Biochemist: This site sets an awkward chemical problem. Greasy, partly aromatic surface lies right beside acidic and basic side chains, so a binder has to bury oil without stranding charge. The target is a DUF4920 domain-containing protein from Fulvivirga, and the binder is a nanobody, numbered sequentially along the chain shown.

Target sequence: MMRYIVSIVLLSLAFQFDALGQQFGDQLSDQEIVNVVELPILMADQDSAYLKVRGTISATCKMKGCWMTIQGPDENDIRITFKDYAFFVPKEGMEGKTVTFEGTVKRAVTDVATLRHFAQDAGKSEAEIQSIIEPKEEYSFIASGVFIED
Starting binder: QVQLVESGGGLVQAGGSLRLSCAASGRTSRLKAMGWFRQAPGKEREFVAAINWIDGSTYYADSVKGRFTISRDNAKNTVYLQMNSLKPEDTAVYYCAADTVWPEIITEPIWYYYWGQGTQVTVSS

The two are predicted to dock like this:
């Protein structure tokens, strides 16, 4: 008696669901998305990079929507401005939304000695000067395109 | 979020002093900038003073340099504006302002996200 072997090929259908949302400025490229918390590692050896970044909106400019801030690593917000002021984001209702943005990030580091000299020049107390124990690391981001999820 | 509440306004004779307080509450650990603006009737808000939370630097409008001092109490999340040698032209509503990022232009209100309700300062001649 002949035995039939039925090979079942499991066709996995990977459905890609695009997030609903609004596009502002230039269409985002197909560059790989990095999470904003990765910026310190990515920027450790460079002062400037072109990146596509995902994060969470903490605020948008109430007057014109001409900037936004996102939650950065260690509870440090990052300001995002828009290239040539070519577009704006909504002024209200954006806090907590997921955003993907693309553009140029720049890193600036002010060392402890410099920060202490600034504090001394500003007339700060010795206790205030001694409380400065870490360098100031700041990111600025000029986005050419932004996508805000619903 | 962050709420800002000003206090300490009032009526004072020219040459007198006042101390304004701005208490911040809520998610205050992320604040990087706090400062004071003022608005006289019929005028736009103008910068008075700001303090950078990270490096402790302070900044003043030219019109108040040498007379006003901004300071903070880190434990209370409170900013003070000591106003000495007050003049009638200092009469305004004084607003506390704050942001989680140092403002790109410290004198421009557009860069500050959080605002108090204001406190009236009246300087009589």
């Amino acid at each position: 008696m002949m035995r039939y072997i039925v090979s079942i090929v499991l066709l996995s259908l990977a459905f890609q669901f695009d997030a609903l949302g609004q596009q502002f400025g230039d269409q985002l490229s197909d560059q790989e998305i990095v999470n904003v918390v990765e910026l310190p590692i990515l920027m450790a050896d460079q002062d400037s990079a072109y990146l596509k970044v995902r994060g969470t909106i903490s605020a948008t400019c109430k007057m014109k929507g001409c900037w936004m801030t996102i939650q950065g690593p260690d509870e440090n917000d990052i300001r995002i401005t828009f290239k040539d002021y070519a577009f704006f984001v909504p002024k209200e209702g954006m806090e907590g939304k997921t955003v993907t943005f693309e553009g140029t990030v720049k890193r600036a580091v002010t060392d402890v000695a410099t920060l202490r000299h600034f504090a001394q020049d500003a007339g700060k107390s010795e206790a205030e000067i001694q409380s400065i124990i870490e360098p100031k690391e700041e990111y600025s981001f000029i986005a050419s395109g932004v996508f805000i999820e619903d | 979020q962050v709420q800002l509440v000003e206090s300490g306004g009032g009526l004072v004779q020219a040459g007198g002093s006042l101390r304004l307080s701005c208490a911040a509450s809520g998610r205050t650990s992320r604040l990087k900038a706090m400062g004071w603006f003022r608005q006289a009737p019929g005028k736009e808000r103008e910068f008075v003073a700001a303090i950078n939370w990270i490096d402790g630097s302070t900044y003043y409008a030219d019109s108040v340099k040498g007379r006003f001092t901004i300071s903070r109490d880190n434990a209370k999340n409170t900013v003070y504006l000591q106003m000495n040698s007050l003049k009638p032209e200092d009469t305004a509503v004084y607003y506390c302002a704050a942001d989680t990022v140092w403002p790109e232009i410290i004198t421009e209100p557009i860069w500050y996200y959080y605002w108090g309700q204001g406190t009236q300062v009246t300087v009589s001649s």

Structural biologist: One caution first: the structures and the verdicts on binding are all computed, and no experiment stands behind them. On the target, Met63, Cys66, Trp67 and Phe118 supply much of the greasy surface, while Glu75, Asp77, Arg79 and Lys62 supply charge.

Biochemist: Begin with Ser29Asn/Asp55Ser. Binder Ser29, in CDR1, only grazes target Glu75, and Asp55, in CDR2, makes slight contact with target Phe118. Would you be able to tell me whether this pair damages the interface between this binder and the target?

Structural biologist: No, it likely benefits binding; the predicted gain is plain, and both changes are carried forward. Asn29 still only grazes Glu75, but Ser55 now rests against Phe118. A likely reason is that a small, uncharged side chain suits an aromatic ring better than a carboxylate does, though the two changes were not separated.

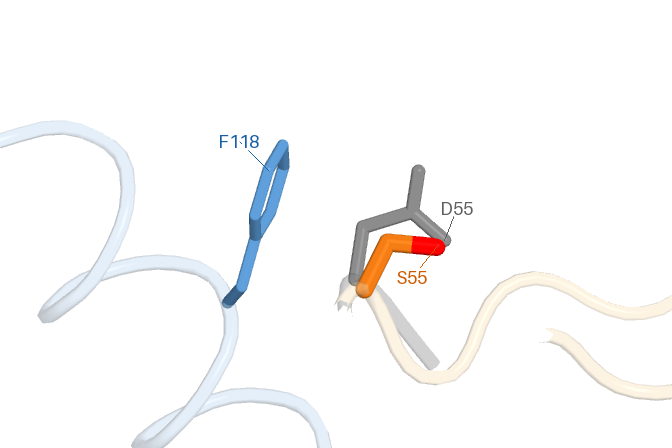
Close-up of Asp55Ser beside target Phe118, with the old binder laid onto the new pose; the old side chain is gray, the new one orange and the target's residues blue. Only one of the repeated predictions is pictured each time, with dashes for its possible hydrogen bonds; the text goes by what most predictions agree on, which may be fewer bonds.

Biochemist: Next, Arg30Lys/Tyr113Ser. In CDR1, Arg30 forms a salt bridge with target Asp77. In CDR3, Tyr113 lies against target Ala59, Lys62 and Trp67, with hydrogen bonds to Lys62, through its backbone, and to Glu95. Would this make the binder better?

Structural biologist: Probably not; it looks far worse in the predictions, so the best design so far stands. Neither new residue gets a placement we can trust. Serine offers much less surface to cover Trp67, which may explain part of the loss. Lys30 keeps the positive charge, so its share is unclear.

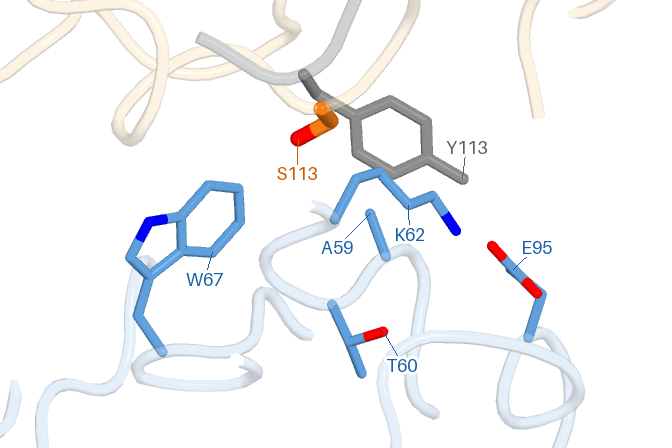
Close-up of Tyr113Ser with target residues Ala59, Thr60, Lys62, Trp67 and Glu95.

Biochemist: Take Arg30Asn/Pro109His, then. Arg30 has that salt bridge with Asp77, and Pro109, in CDR3, makes only light contact with target Met63. Does the pair do anything to binding at all?

Structural biologist: Yes, it weakens it, and by a large predicted margin; it is not kept. Asn30 finds a hydrogen bond to the backbone of Glu75, and His109 touches Met63 as lightly as proline did. The likely cost is the lost charge pairing with Asp77, since asparagine is neutral.

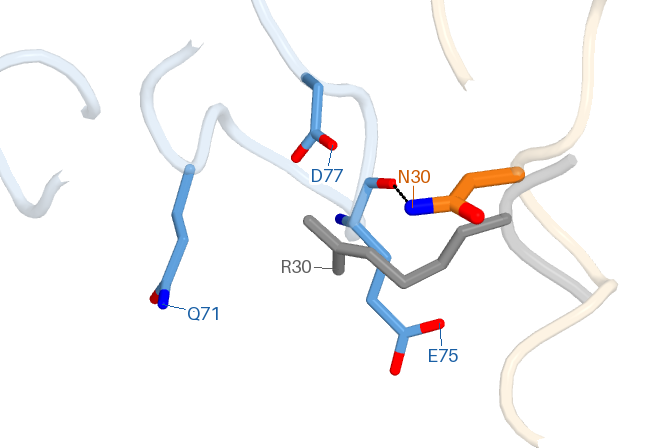
Close-up of Arg30Asn with target residues Gln71, Glu75 and Asp77.

Biochemist: What about Ser55Tyr/Asp99Leu? Ser55 now rests on Phe118, and Asp99, in CDR3, forms a salt bridge with target Arg79. Would you be able to tell me whether the design damages the interface?

Structural biologist: Yes, binding likely suffers, and severely; the previous design remains the reference. The model doesn't place either new side chain reliably. Leucine can't pair with Arg79's positive charge, which is a reasonable suspect, but the bulky Tyr55 arrived at the same time and could share the blame.

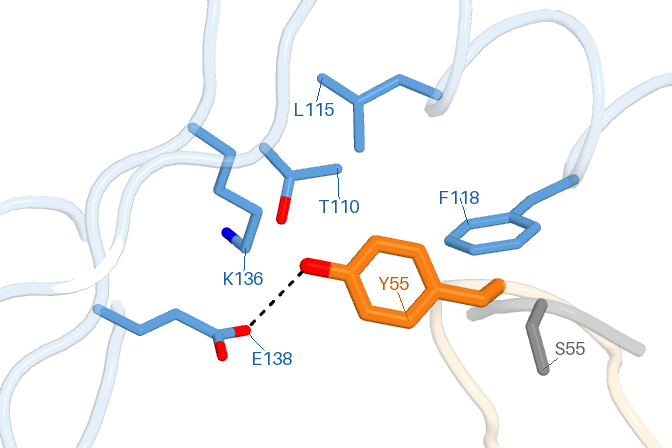
Close-up of Ser55Tyr with target residues Thr110, Leu115, Phe118, Lys136 and Glu138.

Biochemist: Now two aromatics at once: Trp111Gln/Tyr113Gln. Trp111, in CDR3, covers target Trp67, Arg79 and Thr81 and has a backbone hydrogen bond to Arg79. Tyr113 has the contacts we've described. Would glutamine at both make the binder better?

Structural biologist: Probably not; the predicted result is much worse, and the change is dropped. Neither glutamine settles into a dependable position. The inference is that polar amides are poor replacements for two aromatic side chains covering Trp67. The design can't say which loss matters more.

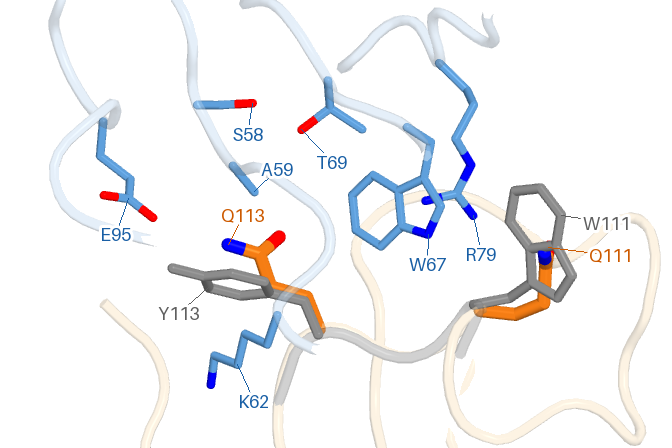
Close-up of Trp111Gln and Tyr113Gln, laid onto the earlier design's pose, with target residues Ser58, Ala59, Lys62, Trp67, Thr69, Arg79 and Glu95.

Biochemist: Here is a triple: Ile54Met/Gly56Ser/Tyr113Leu. In CDR2, Ile54 lightly touches target Leu115 and Phe118, and Gly56 has no steady contact. Tyr113 would give up its hydroxyl and its ring. Does this do anything to binding at all?

Structural biologist: Yes, it strengthens it, by a plain predicted margin, and all three changes are carried forward. Met54 now lies against Phe118, and Ser56 grazes target Ala122. Leu113 keeps the contacts with Ala59, Lys62 and Trp67 but not the hydrogen bonds to Lys62 and Glu95. Elsewhere, Val101 gains a backbone hydrogen bond to Arg79. It seems that greasy cover can serve at 113 without those hydrogen bonds, though no single change can claim the gain.

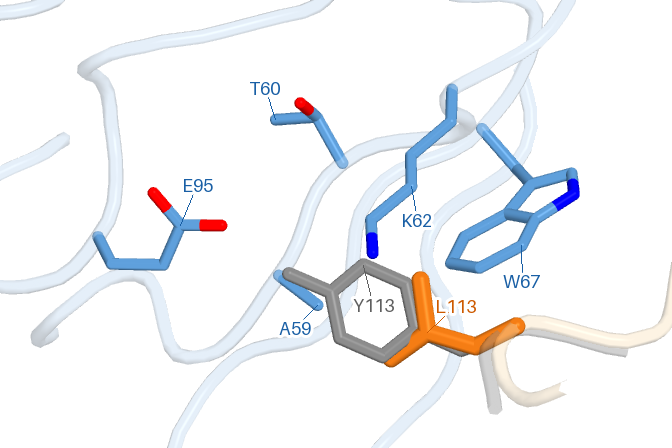
Close-up of Tyr113Leu with target residues Ala59, Thr60, Lys62, Trp67 and Glu95.

Biochemist: From that design, try Arg30Asn/Ser55Thr/Ile110Met. Arg30 now hydrogen-bonds to the backbone of Glu75 and lies against it, as well as pairing with Asp77. Ser55 rests on Phe118. Ile110, in CDR3, nestles among target Cys61, Met63, Lys64 and Cys66, with a backbone hydrogen bond to Trp67. Would you be able to tell me whether these changes damage the interface?

Structural biologist: Yes, binding likely suffers, by a wide margin, and the best design so far is unchanged. Asn30 only grazes Glu75 and Asn76, and Thr100 loses its packing against Asp77. Met110 keeps Met63, Cys66 and the backbone bond but loses Cys61 and Lys64. Thr55 still covers Phe118. The lost charge at 30 and the thinner contact at 110 are both plausible causes.

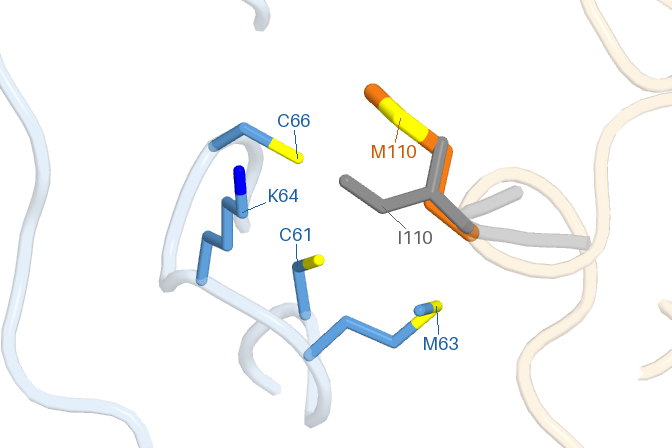
Close-up of Ile110Met with target residues Cys61, Met63, Lys64 and Cys66.

Biochemist: Consider Ser56Tyr/Pro109Arg/Ile110Asn. Ser56 grazes Ala122, Pro109 now lies firmly against Met63, and Ile110 sits in its pocket as before. Would more reach at 56 and 109 make the binder better?

Structural biologist: Probably not; it looks far worse by prediction and goes no further. Tyr56 does gain contacts, with Phe118, Ala119, Ala122 and Lys124, and Arg109 stays on Met63. But Met54 shifts from Phe118 to Leu115, binder Arg72 comes near the like-charged Lys124, and Asn110 keeps only Met63 and its backbone bond to Trp67. A polar amide in a largely greasy pocket is a likely part of the trouble. Extra contacts elsewhere don't make up for it.

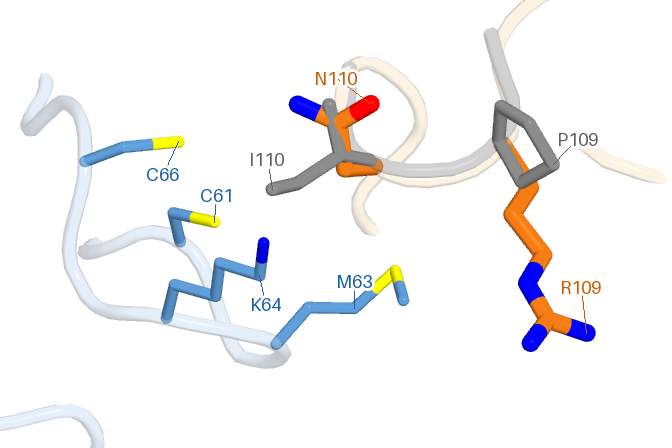
Close-up of Ile110Asn and Pro109Arg with target residues Cys61, Met63, Lys64 and Cys66.

Biochemist: If polarity is a concern at 110, what about an aromatic? The design is Ser55Gly/Ser56Gly/Ile110Phe, replacing the serines by Phe118 and Ala122 and the isoleucine in the pocket. Does it do anything to binding at all?

Structural biologist: Yes, it weakens it, with a large predicted drop, so it is set aside. None of the three positions is modelled with confidence. Phenylalanine is greasy but bigger than isoleucine, so size may be the problem. Glycine at 55 also removes the side chain that met Phe118.

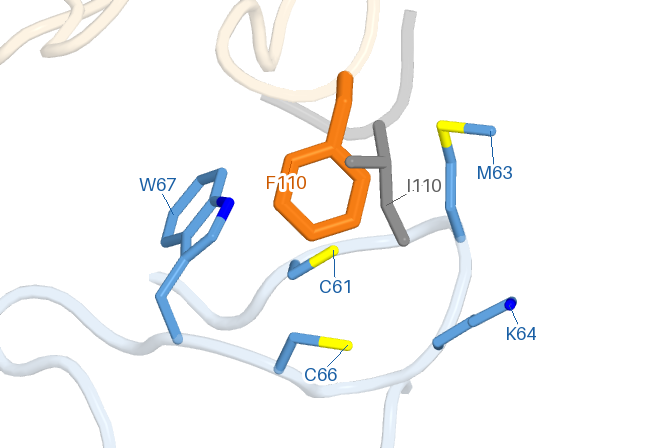
Close-up of Ile110Phe with target residues Cys61, Met63, Lys64, Cys66 and Trp67.

Biochemist: Now Arg30Ile/Val101Ile. Arg30 serves Glu75 and Asp77; Val101, in CDR3, lies against Asp77 and Arg79 and has a backbone hydrogen bond to Arg79. Would you be able to tell me whether the pair damages the interface?

Structural biologist: Yes, binding likely suffers badly, and neither change is retained. Ile101 still covers Asp77 and Arg79 and even adds target Ile78, but its backbone hydrogen bond goes. Ile30 merely grazes Glu75. The likelier culprit is position 30, where a greasy side chain can't answer the acidic residues.

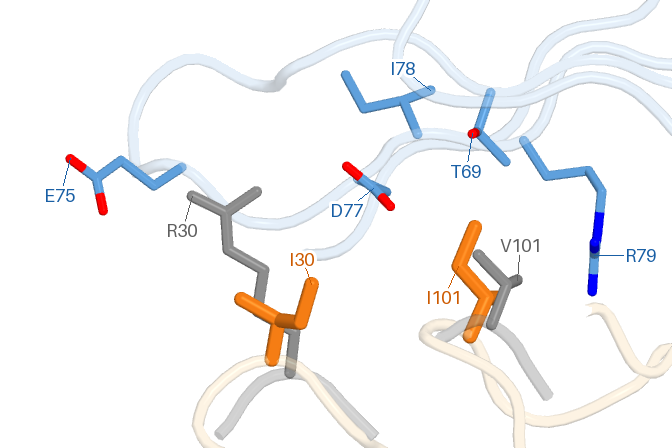
Close-up of Val101Ile and Arg30Ile with target residues Thr69, Glu75, Asp77, Ile78 and Arg79.

Biochemist: Next is Ser56Gly/Asp99Thr/Pro109Ser. Ser56 grazes Ala122, Asp99 pairs with Arg79, and Pro109 covers Met63. Would this make the binder better?

Structural biologist: Probably not; it looks much worse in the predictions, and the reference design stays put. No replacement has a trustworthy placement. Glycine at 56 was already present in earlier designs, so it seems an unlikely sole cause. Threonine has no charge to offer Arg79, which is the simpler suspicion.

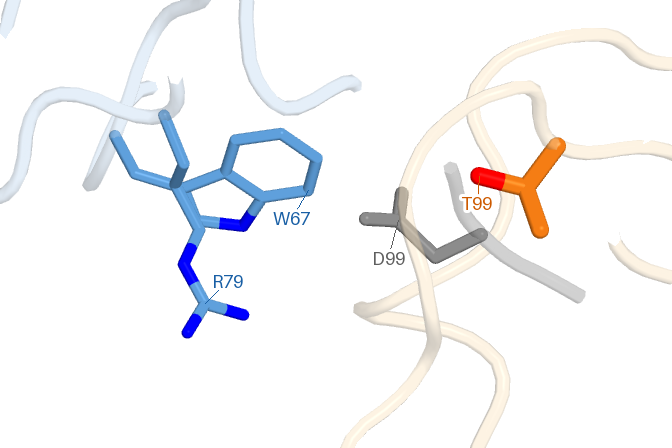
Close-up of Asp99Thr with target residues Trp67 and Arg79.

Biochemist: Then keep the charge at 99: Met54Thr/Asp99Glu/Trp111Tyr. Met54 lies on Phe118, Asp99 pairs with Arg79, and Trp111 covers Trp67, Arg79 and Thr81. Does this do anything to binding at all?

Structural biologist: Yes, it weakens it, again by a large predicted amount, and it isn't adopted. The model is unsure of all three new side chains. Glutamate has the right charge but a longer side chain, while threonine and tyrosine both give up greasy surface. The contacts don't tell us which matters most.

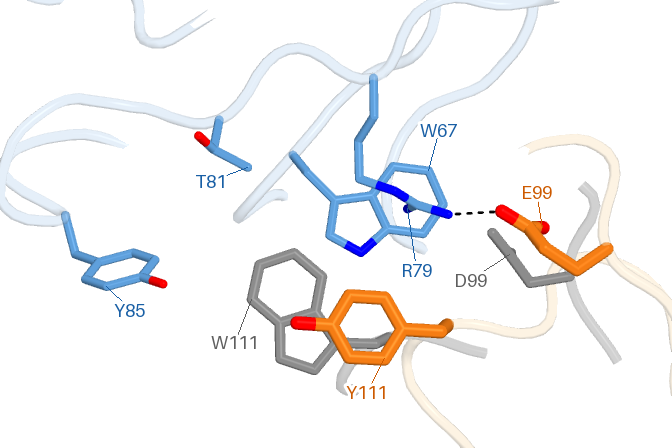
Close-up of Trp111Tyr and Asp99Glu with target residues Trp67, Arg79, Thr81 and Tyr85.

Biochemist: Tyrosine at 111 comes up again in Arg30Asn/Pro109Asp/Trp111Tyr, which also alters the residues at Glu75 and Asp77 and at Met63. Would you be able to tell me whether it damages the interface?

Structural biologist: Yes, binding likely suffers heavily, and the best design so far holds its place. None of the three is placed with confidence. Removing a positive charge near Asp77 while adding a negative one at 109 plausibly hurts, but the smaller aromatic at 111 is tangled up in the same result.

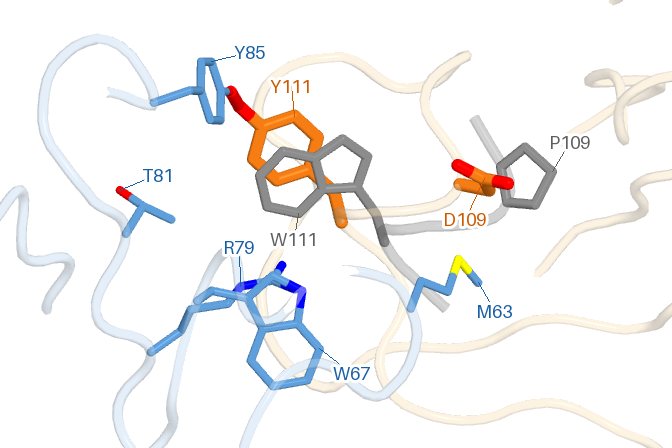
Close-up of Trp111Tyr and Pro109Asp with target residues Met63, Trp67, Arg79, Thr81 and Tyr85.

Biochemist: Perhaps a purely greasy ring does better at 111. The design is Val101Thr/Pro109Ser/Trp111Phe, touching the residues over Asp77 and Arg79, over Met63, and over Trp67. Would it make the binder better?

Structural biologist: Probably not; the computed outcome is far worse, and nothing is carried over. All three placements are uncertain. Phenylalanine keeps an aromatic ring but covers less surface than tryptophan, and the other two changes swap greasy side chains for polar ones. Lost greasy cover is the likely theme.

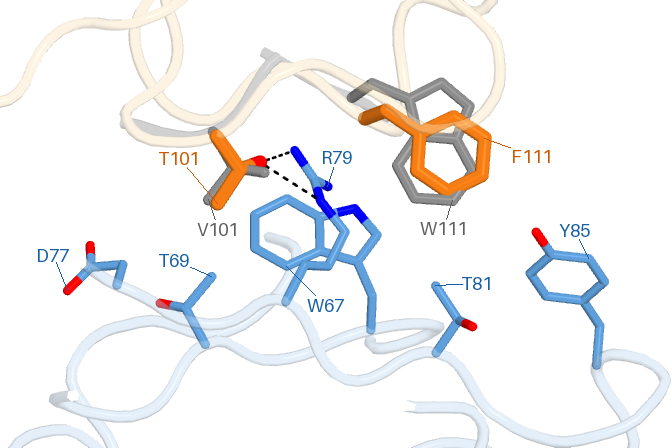
Close-up of Trp111Phe and Val101Thr with target residues Trp67, Thr69, Asp77, Arg79, Thr81 and Tyr85.

Biochemist: And Met54Ile/Ser55Gly/Ile110Phe? Met54 and Ser55 both rest on Phe118, and Ile110 fills its pocket. Does the trio do anything to binding at all?

Structural biologist: Yes, it weakens it, with a large predicted loss, so it is rejected. None of the new residues has a reliable pose. Isoleucine at 54 served in earlier designs, so suspicion falls more on Gly55 and Phe110, which also failed together before. They remain unseparated.

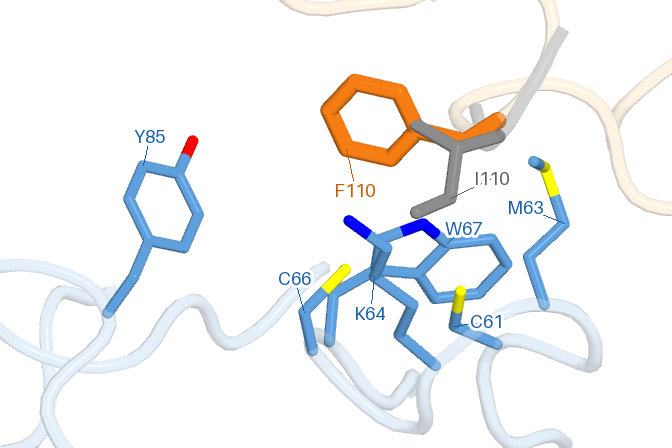
Close-up of Ile110Phe with target residues Cys61, Met63, Lys64, Cys66, Trp67 and Tyr85.

Biochemist: So which design comes out on top?

Structural biologist: The one carrying Ser29Asn, Ile54Met, Asp55Ser, Gly56Ser and Tyr113Leu. It is predicted to be far better than the start, with moderate confidence in its interface.

Best design: QVQLVESGGGLVQAGGSLRLSCAASGRTNRLKAMGWFRQAPGKEREFVAAINWMSSSTYYADSVKGRFTISRDNAKNTVYLQMNSLKPEDTAVYYCAADTVWPEIITEPIWYLYWGQGTQVTVSS

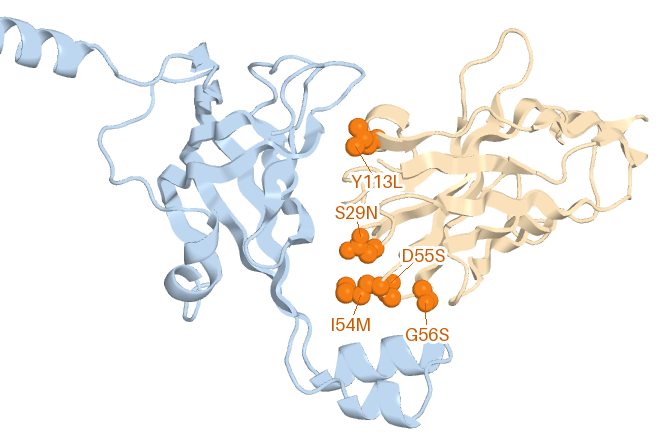
The whole final complex, with the target pale blue, the binder pale orange, and the side chains that differ from the start shown as orange spheres.

Biochemist: What, then, does this target want from a binder?

Structural biologist: The predictions favor a greasy CDR3 flanked by well-matched charges. At 110, keep isoleucine for the pocket around Met63 and Cys66; methionine, asparagine and phenylalanine all appear only in losing designs. At 111, keep tryptophan over Trp67, since glutamine, tyrosine and phenylalanine fare no better. At 113, leucine works, while serine and glutamine sit in failures.

Biochemist: And the charges?

Structural biologist: They favor arginine at 30, facing Glu75 and Asp77, and aspartate at 99, facing Arg79. Even lysine and glutamate, which preserve the charge, occur in losing designs. Valine at 101 and proline at 109 are also the safer choices. Against Phe118, methionine at 54 and a small serine at 55 look good. Avoid neutralizing the charged positions or putting polar groups in the greasy ones. Keep one doubt in view, though: every design changes at least two residues, so these are well-supported suspicions about single positions, not proofs.